A nanobody against ribose-5-phosphate isomerase B

Our starting design was a nanobody that sat with its three CDR loops and a little of its framework against ribose-5-phosphate isomerase B, from the Bacteroidota/Chlorobiota group. Every structure and outcome you'll meet here was predicted by a model, and none was measured in an experiment.

Here is the target: MKRKIAIAADHAGYEYKEIVKNFLSEKFDVQDFGTFSTNSVDYPDFVHPAATSVENGENELGILICGSGNGVQITANKHQKIRCALCWMPEIAVLARQHNDANMISMPARFISKEVAIEIAEKFLSTDFEGGRHQNRVDKIAVC

And here is the starting nanobody: EVQLVESGGGLVQAGGSLRLSCVASGITISNNQMAWYRQPPGNERDWVATIYKTVIAYADSVKGRFTVSRDNAKNTLYLQMNSLEPEDTATYYCWDNQNRIWGQGTLVTVSS

Predicted starting complex, target first:
């Protein structure tokens, strides 16, 4: 069956979220946690459910989008099992997976094109963690 | 078969309150992301609120006036609407984001 992916954004990332979701829906089962319009919202209200779904294994990986990518990244990283990487180019998404075992990424809608956002999402979802020496470092990230 | 059935709509004067119910059958909704939407006459559906487990989000237009809750024992989602305004007039729909199922809707009319 299709791999399950979480997606969420605030109002600044809403259009990018819809574009990325539509592109990915051909190959992935994308669960959309919101926001659901361009109306102003508080991004933690949408990030927390998305991050929880990845943390509990309901979704395999997650993609978050806001204006700068920072707020959604900071919020997601408050979850003990989440490793959310800010990605503004595809090569960063590859490394986030390969070296850091990122299970979520954030993207800065105001600073990348829609085409770059799609490529970042593709690279993130198609890249595996390398393991090895990187595993030991990843295991030290969480504070408990 | 999974089904969502809304009830509780009706005619109410401005400033009044209503409580909408959405009863789910064929699934347990306690762990699903559920939402309320509304469709004003002649307009598209607008998002009102979303609940996932204990995390609830509201559209700015209803914050402080509307409250979402869930009764797991009754497999029911609620929308408590207070301080209603004529602009709240719409058909209200329950949405299960996990199963991608709409309810039939319940009409709320707020008179001035």
């Amino acid at each position: 069956m299709k791999r399950k992916i979480a997606i969420a954004a605030d109002h600044a990332g809403y259009e990018y979220k819809e574009i990325v979701k539509n592109f990915l829906s051909e190959k992935f089962d994308v669960q959309d946690f919101g926001t659901f319009s361009t109306n102003s919202v508080d991004y933690p209200d949408f990030v927390h459910p998305a991050a929880t779904s990845v943390e509990n294994g309901e979704n395999e990986l997650g993609i978050l989008i806001c204006g700068s990518g920072n707020g959604v990244q900071i919020t997601a990283n408050k979850h003990q099992k989440i490793r959310c990487a800010l990605c503004w180019m595809p090569e960063i998404a590859v490394l986030a997976r390969q070296h850091n075992d990122a299970n979520m990424i954030s993207m800065p809608a105001r600073f990348i094109s829609k085409e770059v956002a799609i490529e970042i999402a593709e690279k993130f979802l198609s890249t595996d963690f390398e393991g090895g020496r990187h595993q030991n470092r990843v295991d030290k990230i969480a504070v408990c | 078969e999974v089904q969502l059935v809304e009830s509780g709509g009706g005619l109410v004067q401005a400033g009044g309150s209503l409580r909408l119910s959405c009863v789910a059958s064929g699934i347990t909704i306690s762990n699903n992301q559920m939402a309320w939407y509304r469709q004003p006459p002649g307009n598209e559906r607008d998002w009102v609120a979303t609940i996932y487990k204990t995390v609830i989000a509201y559209a700015d237009s209803v914050k402080g006036r509307f409250t979402v809750s869930r009764d797991n024992a009754k497999n029911t989602l609620y929308l408590q609407m207070n301080s209603l305004e004529p602009e709240d007039t719409a058909t209200y729909y329950c949405w299960d984001n996990q199963n991608r199922i709409w309810g039939q809707g319940t009409l709320v009319t707020v008179s001035s």

I'll number residues sequentially along each chain, with no antibody numbering scheme. The binder's framework residue W47 and its CDR2 residue T50 rested on F36, in a target loop. Also in CDR2, A57 lay against the target's helical F46, and Y52 against its P49 and T52. From CDR1, Q33 leaned on the target's F33 and hydrogen-bonded to its backbone. CDR3 was polar: N97 hydrogen-bonded to the backbone of the target's D32, Q98 to its E58, and R100 made a salt bridge with its D29.

A script chose the substitutions, all in the binder. Each mutant was built from, and compared with, the best design up to that point, which I'll call the working design.

When we introduced N97Y, what we saw was looser predicted binding. The small amide in CDR3 had bonded to the backbone of D32, on a target strand, and with tyrosine there the model could not place the nanobody with confidence. A long, stiff ring would struggle to make that same bond, which may have been the cost in this setting.

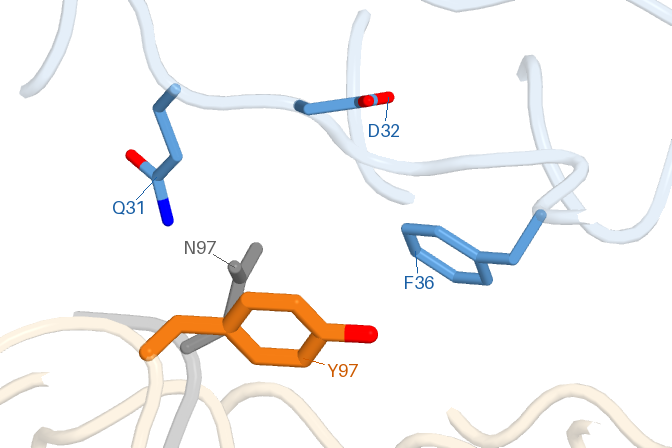
N97Y is shown near the target's Q31, D32 and F36, with the old side chain in gray, the new one in orange and target residues in blue. The close-ups each come from a single predicted structure, whose polar contacts are dashed; the text counts only contacts that most of the models share.

Next to the working design, the Q33H+Y52T+N97F mutant was predicted to bind worse. It altered the hydrogen-bonding side chains facing the target's F33 and D32, and removed the ring that lay against its P49 and T52. No reliable pose emerged, and with every CDR changed at once, I can't assign the blame.

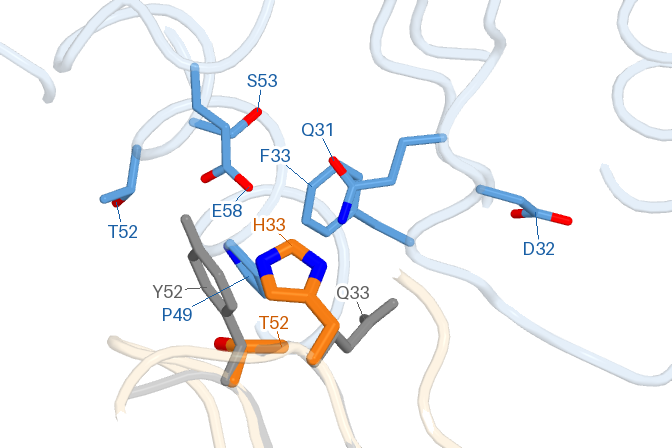
Q33H and Y52T are laid onto the earlier design's pose, near the target's Q31, F33, P49 and T52.

If I had to sum up the prediction for N97H+R100W in a word, it'd be worse. CDR3 gave up both the amide that reached the target's D32 backbone and the positive charge that paired with its D29. The pose became uncertain, perhaps because rings were poor stand-ins along this polar edge.

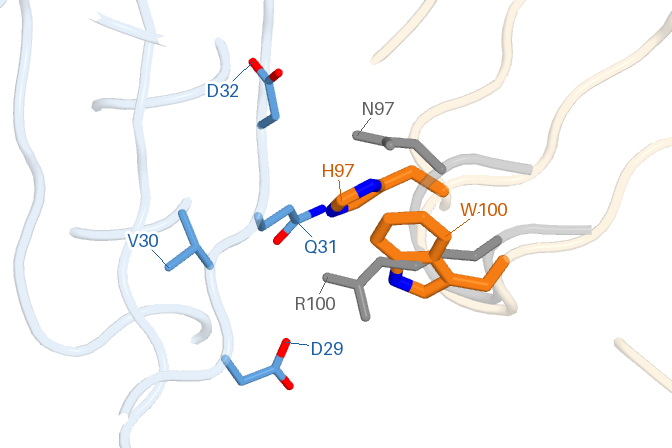
R100W and N97H are laid onto the earlier design's pose, beside the target's D29, Q31 and D32.

Now, when it came to T50Y+N97G, computed binding got worse. A bulky ring replaced the threonine touching the target's F36, while glycine left no side chain to reach its D32. Crowding or the missing bond could each have hurt, but there was no trustworthy pose to tell us which.

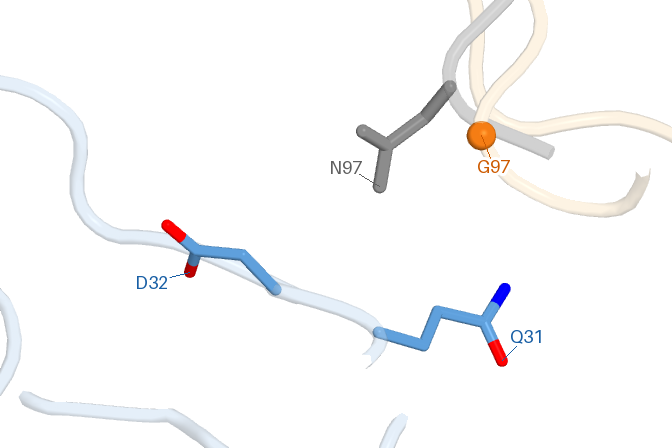
N97G is shown beside the target's Q31 and D32.

With N97L, what we saw was weaker modelled binding. Leucine is close to asparagine in size, but its side chain cannot hydrogen-bond, and the model found no convincing placement. That suggested the starting pose relied on the amide's bond to the target's D32, and that filling the space was not enough.

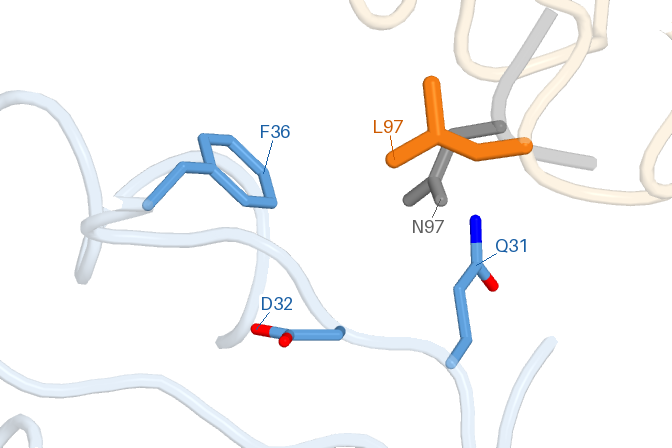
N97L is shown with the target's Q31, D32 and F36.

Compared with the working design, Y52H+I56V+R100E was expected to bind less well. Histidine offered a smaller ring to the target's P49 and T52, valine trimmed a CDR2 residue that had only grazed its D45, and glutamate reversed the charge facing its D29. The complex was too uncertain to separate these effects.

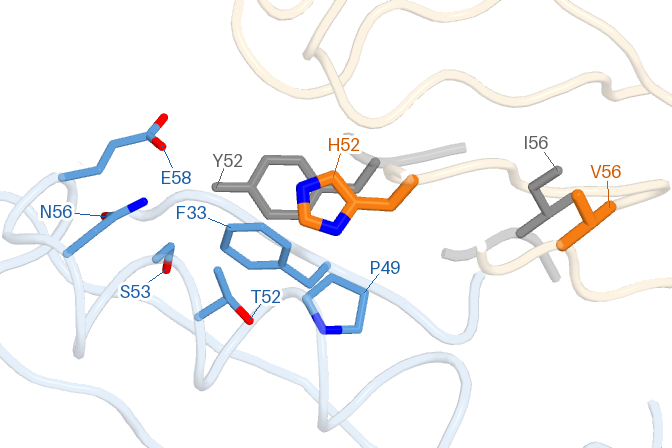
Y52H and I56V are shown with the target's F33, P49, T52 and E58.

In a word, the prediction for N97H alone was worse. Histidine can donate a hydrogen bond, as asparagine did to the target's D32 backbone, yet no dependable pose appeared. Backbone bonds are particular about distance and angle, so I suspect that being polar was not sufficient.

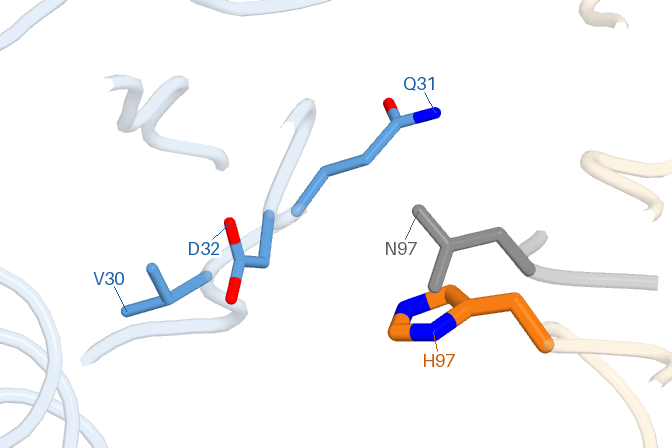
N97H is shown next to the target's V30, Q31 and D32.

As for T50M+N97K, predicted binding fell. Longer, more flexible side chains replaced the threonine on the target's F36 and the asparagine at its D32. You might expect lysine to suit an aspartate, but the original bond had been to the backbone, not the acid group. The model settled on no clear arrangement.

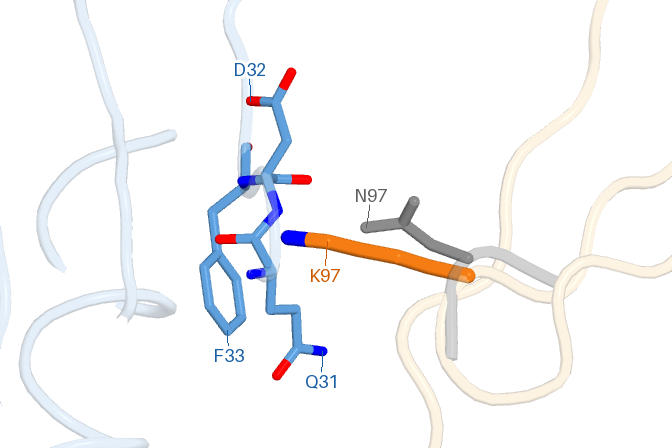
N97K is laid onto the earlier design's pose, near the target's Q31, D32 and F33.

When we introduced Q33V, the model gave us looser binding. This CDR1 glutamine had both touched the target's F33 and bonded to its backbone. Valine is shorter and has no polar tip, which plausibly explains why the pose was no longer well defined.

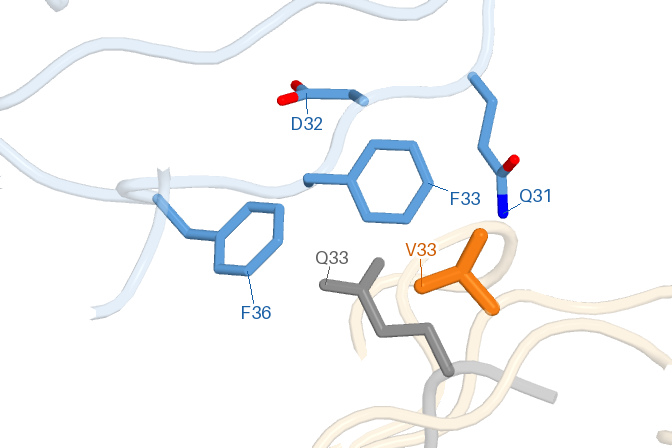
Q33V is shown with the target's Q31, D32, F33 and F36.

Set beside the working design, Q33R was predicted to bind worse. Arginine has plenty of reach and hydrogen-bond donors, but it too left the placement in doubt. Taken with valine, this suggested that the site by the target's F33 preferred a neutral amide of glutamine's length.

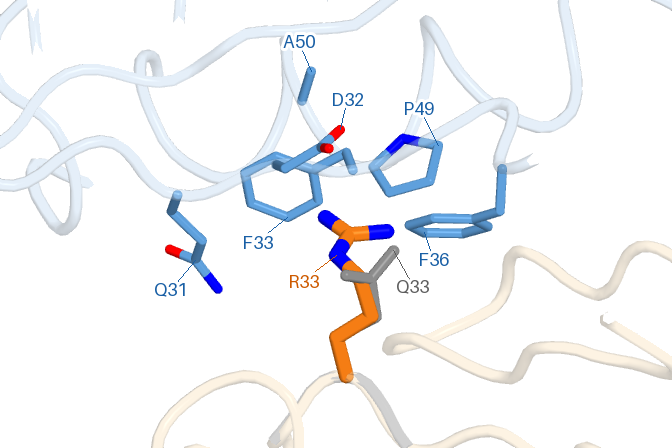
Q33R is laid onto the earlier design's pose, among the target's Q31, D32, F33, F36 and P49.

My one word for the computed outcome of I56R+A57N+R100W would be worse. It put a positive charge where isoleucine had brushed the target's D45, swapped the methyl against its F46 for a polar amide, and removed the salt bridge partner of its D29. Without a credible pose, no single culprit stood out. The starting nanobody remained the working design.

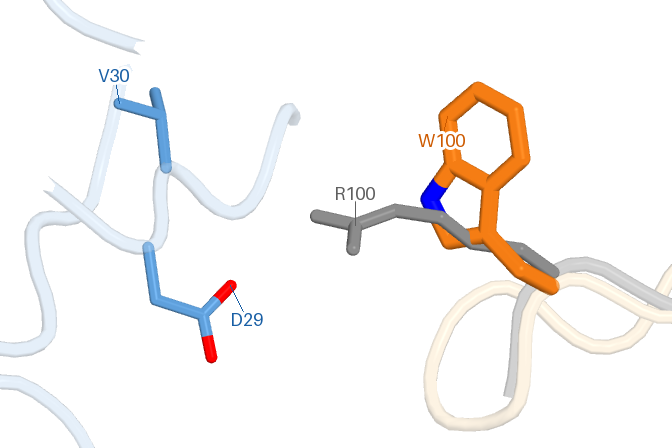
R100W is laid onto the earlier design's pose, next to the target's D29 and V30.

Now, when it came to V55W+N97Y, predicted binding got far better. In CDR2, V55 had hardly reached the target's D45. Tryptophan lay against the target's H48 and helical P49 and hydrogen-bonded to its T52, the sort of double duty that suits a broad ring carrying an NH. Y97 only skimmed the target's D32. The binder's Q33 traded its bond to the F33 backbone for bonds to the target's Q31 and D32 backbone, and the binder's Y52 picked up the target's S53.

Remember that N97Y alone had done worse. My inference is that tryptophan supplied a new anchor, which made the old asparagine bond dispensable. Both substitutions were carried into the new working design.

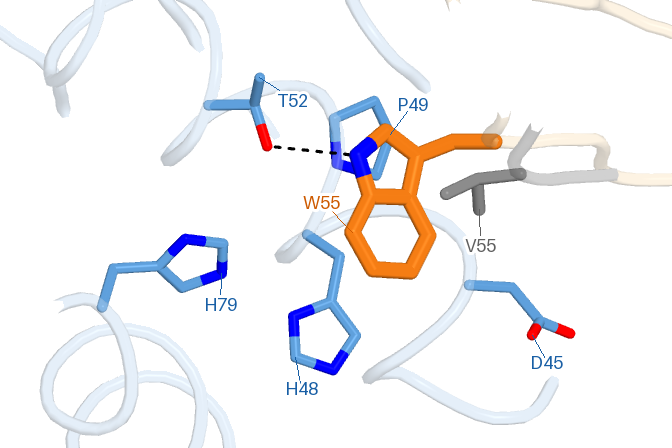
V55W is shown with the target's D45, H48, P49, T52 and H79.

When we introduced R100Y, predicted binding held about steady. The salt bridge to the target's D29 became a hydrogen bond from tyrosine, and the binder's framework K63 lost a salt bridge with the target's D42. Apparently a positive charge at position 100 was not essential here. The working design stayed as it was.

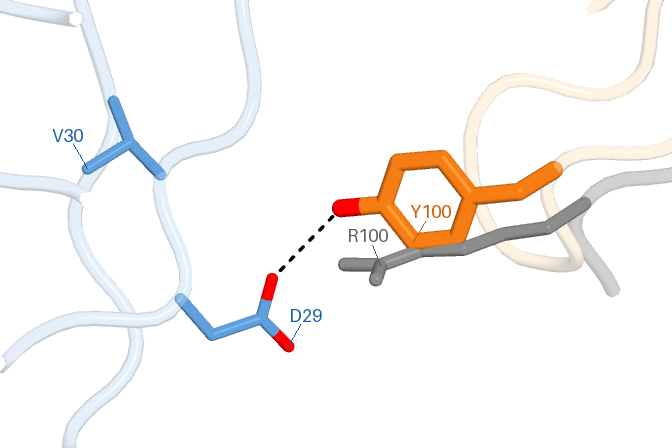
R100Y is shown beside the target's D29 and V30.

Next to the working design, I56L+Q98N+R100E was predicted to bind better. Neither isoleucine nor leucine at 56 made a lasting contact, and asparagine at 98 just brushed the target's Q31, as glutamine had. E100 gave up the salt bridge with the target's D29 and found no regular partner. These contacts don't explain the gain, and no one substitution can take the credit. All three were carried forward.

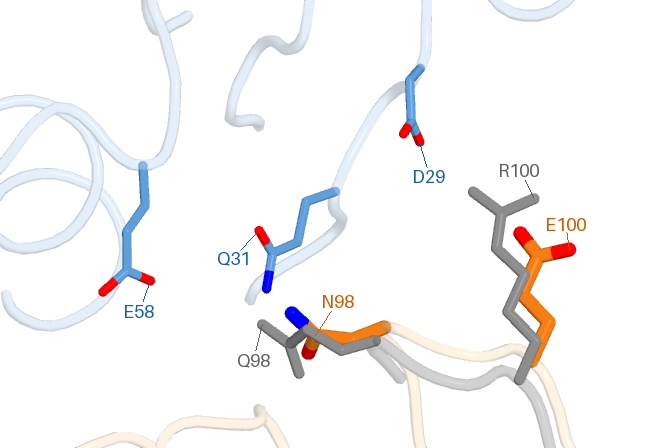
R100E and Q98N are shown with the target's D29, Q31 and E58.

If I had to sum up the prediction for W55V, it'd be far worse. Going back to valine removed the ring that covered the target's H48, P49 and T52, along with its hydrogen bond to T52, and the model lost confidence in the pose. This mutant isolated position 55 and supported the idea of tryptophan as an anchor. W55 stayed.

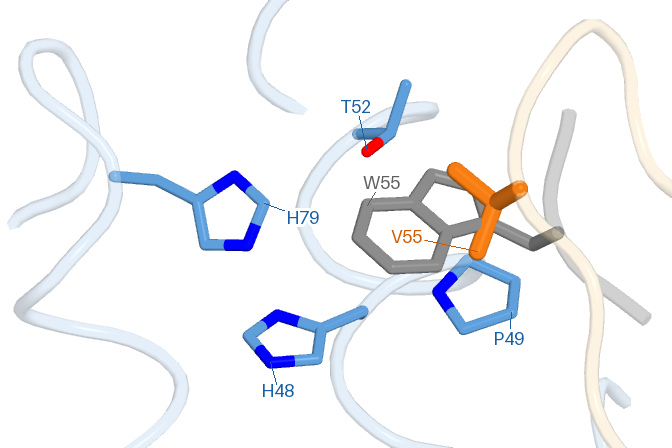
W55V is shown with the target's H48, P49, T52 and H79.

When it came to N31I+K53E, computed binding stayed about where it was. In CDR1, N31 had been in faint contact with the target's E58, and isoleucine kept no consistent contact. In CDR2, K53 had formed a salt bridge with that same E58, whereas glutamate touched the target's T52 and hydrogen-bonded to its N56. The binder's Y52 also lost its hold on E58. Gains and losses may have roughly cancelled, and neither substitution was kept.

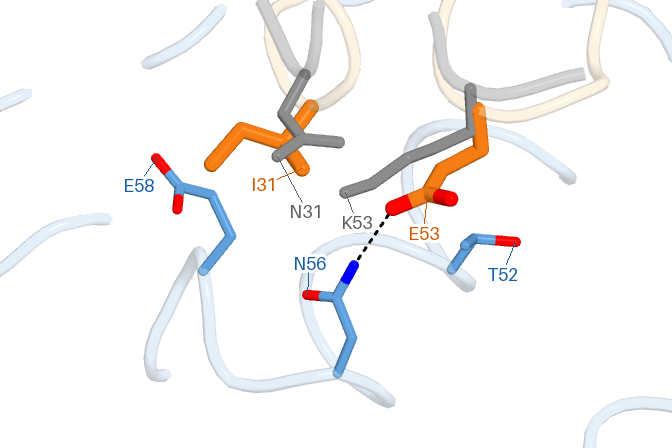
K53E and N31I are shown with the target's T52, N56 and E58.

When we introduced T50V, what we saw was tighter predicted binding. In the working design, this CDR2 threonine had only a glancing contact with the target's F36, and valine sat properly against it. Swapping a hydroxyl for a methyl keeps the shape and probably suited the nonpolar ring better. Nearby, the binder's W55 gained contact with the target's F33 and F36. Its Y52 moved from the target's P49 and T52 to Q31, and its Q33 no longer leaned on F33. The benefit may therefore have come partly from a resettled interface. V50 was kept.

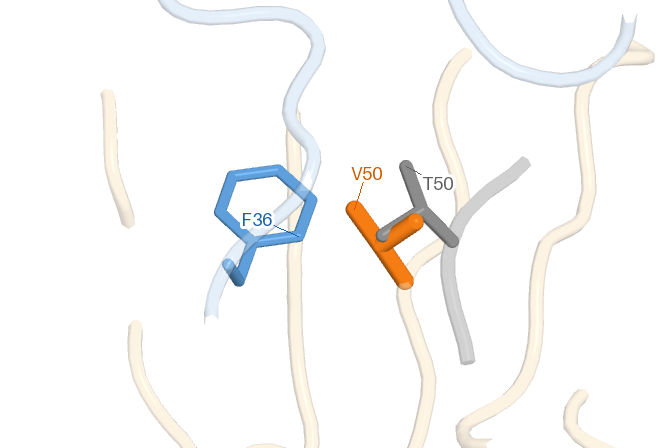
T50V is shown against the target's F36.

That gave us the best design overall, T50V+V55W+I56L+N97Y+Q98N+R100E, with a confidently modelled interface and far better predicted binding than the start.

Here is its sequence: EVQLVESGGGLVQAGGSLRLSCVASGITISNNQMAWYRQPPGNERDWVAVIYKTWLAYADSVKGRFTVSRDNAKNTLYLQMNSLEPEDTATYYCWDYNNEIWGQGTLVTVSS

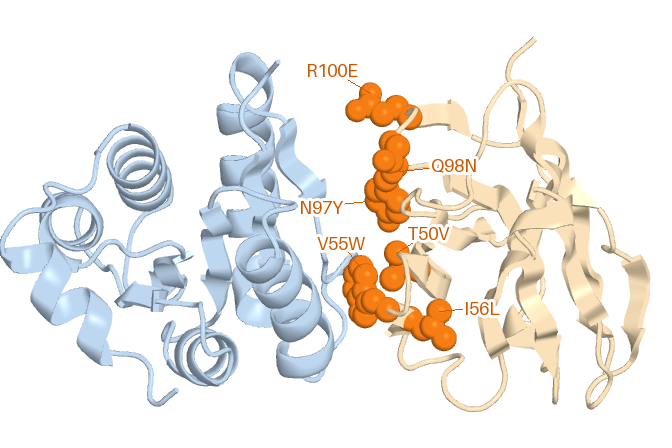
The whole final complex is shown with the target in pale blue, the binder in pale orange and the side chains that differ from the start as orange spheres.

So what does this target want from a binder? Above all, the predictions favored nonpolar cover for its loop residues F33 and F36 and its helical F46 and P49. Tryptophan at binder position 55 touched that whole patch in the final model and hydrogen-bonded to the target's D45 backbone. Around it, a compact, nonpolar V50 and the rings of W47 and Y97 met F36, while W47 and the small A57 met F46. Y97's own worth was never isolated once tryptophan was present.

Around the patch, the favored design kept polar partners. The binder's Q33 bonded to the target's Q31 and D32 backbone. Its Y52 rested on Q31 and F33 and bonded to E58, and its K53 and K63 paired with the target's E58 and D45. The charge at 53 looked negotiable, and the salt bridge from position 100 to the target's D29 could be spared with W55 in place.

The predictions argued most strongly against shrinking W55 back to valine. They also disfavored replacing Q33, or giving up the backbone bond from N97, at least while the binder lacked that tryptophan. Larger side chains at 50 fared poorly too, though only ever alongside another substitution. What the models favored was a broad aromatic anchor, snug nonpolar neighbours and well-placed polar groups at the rim.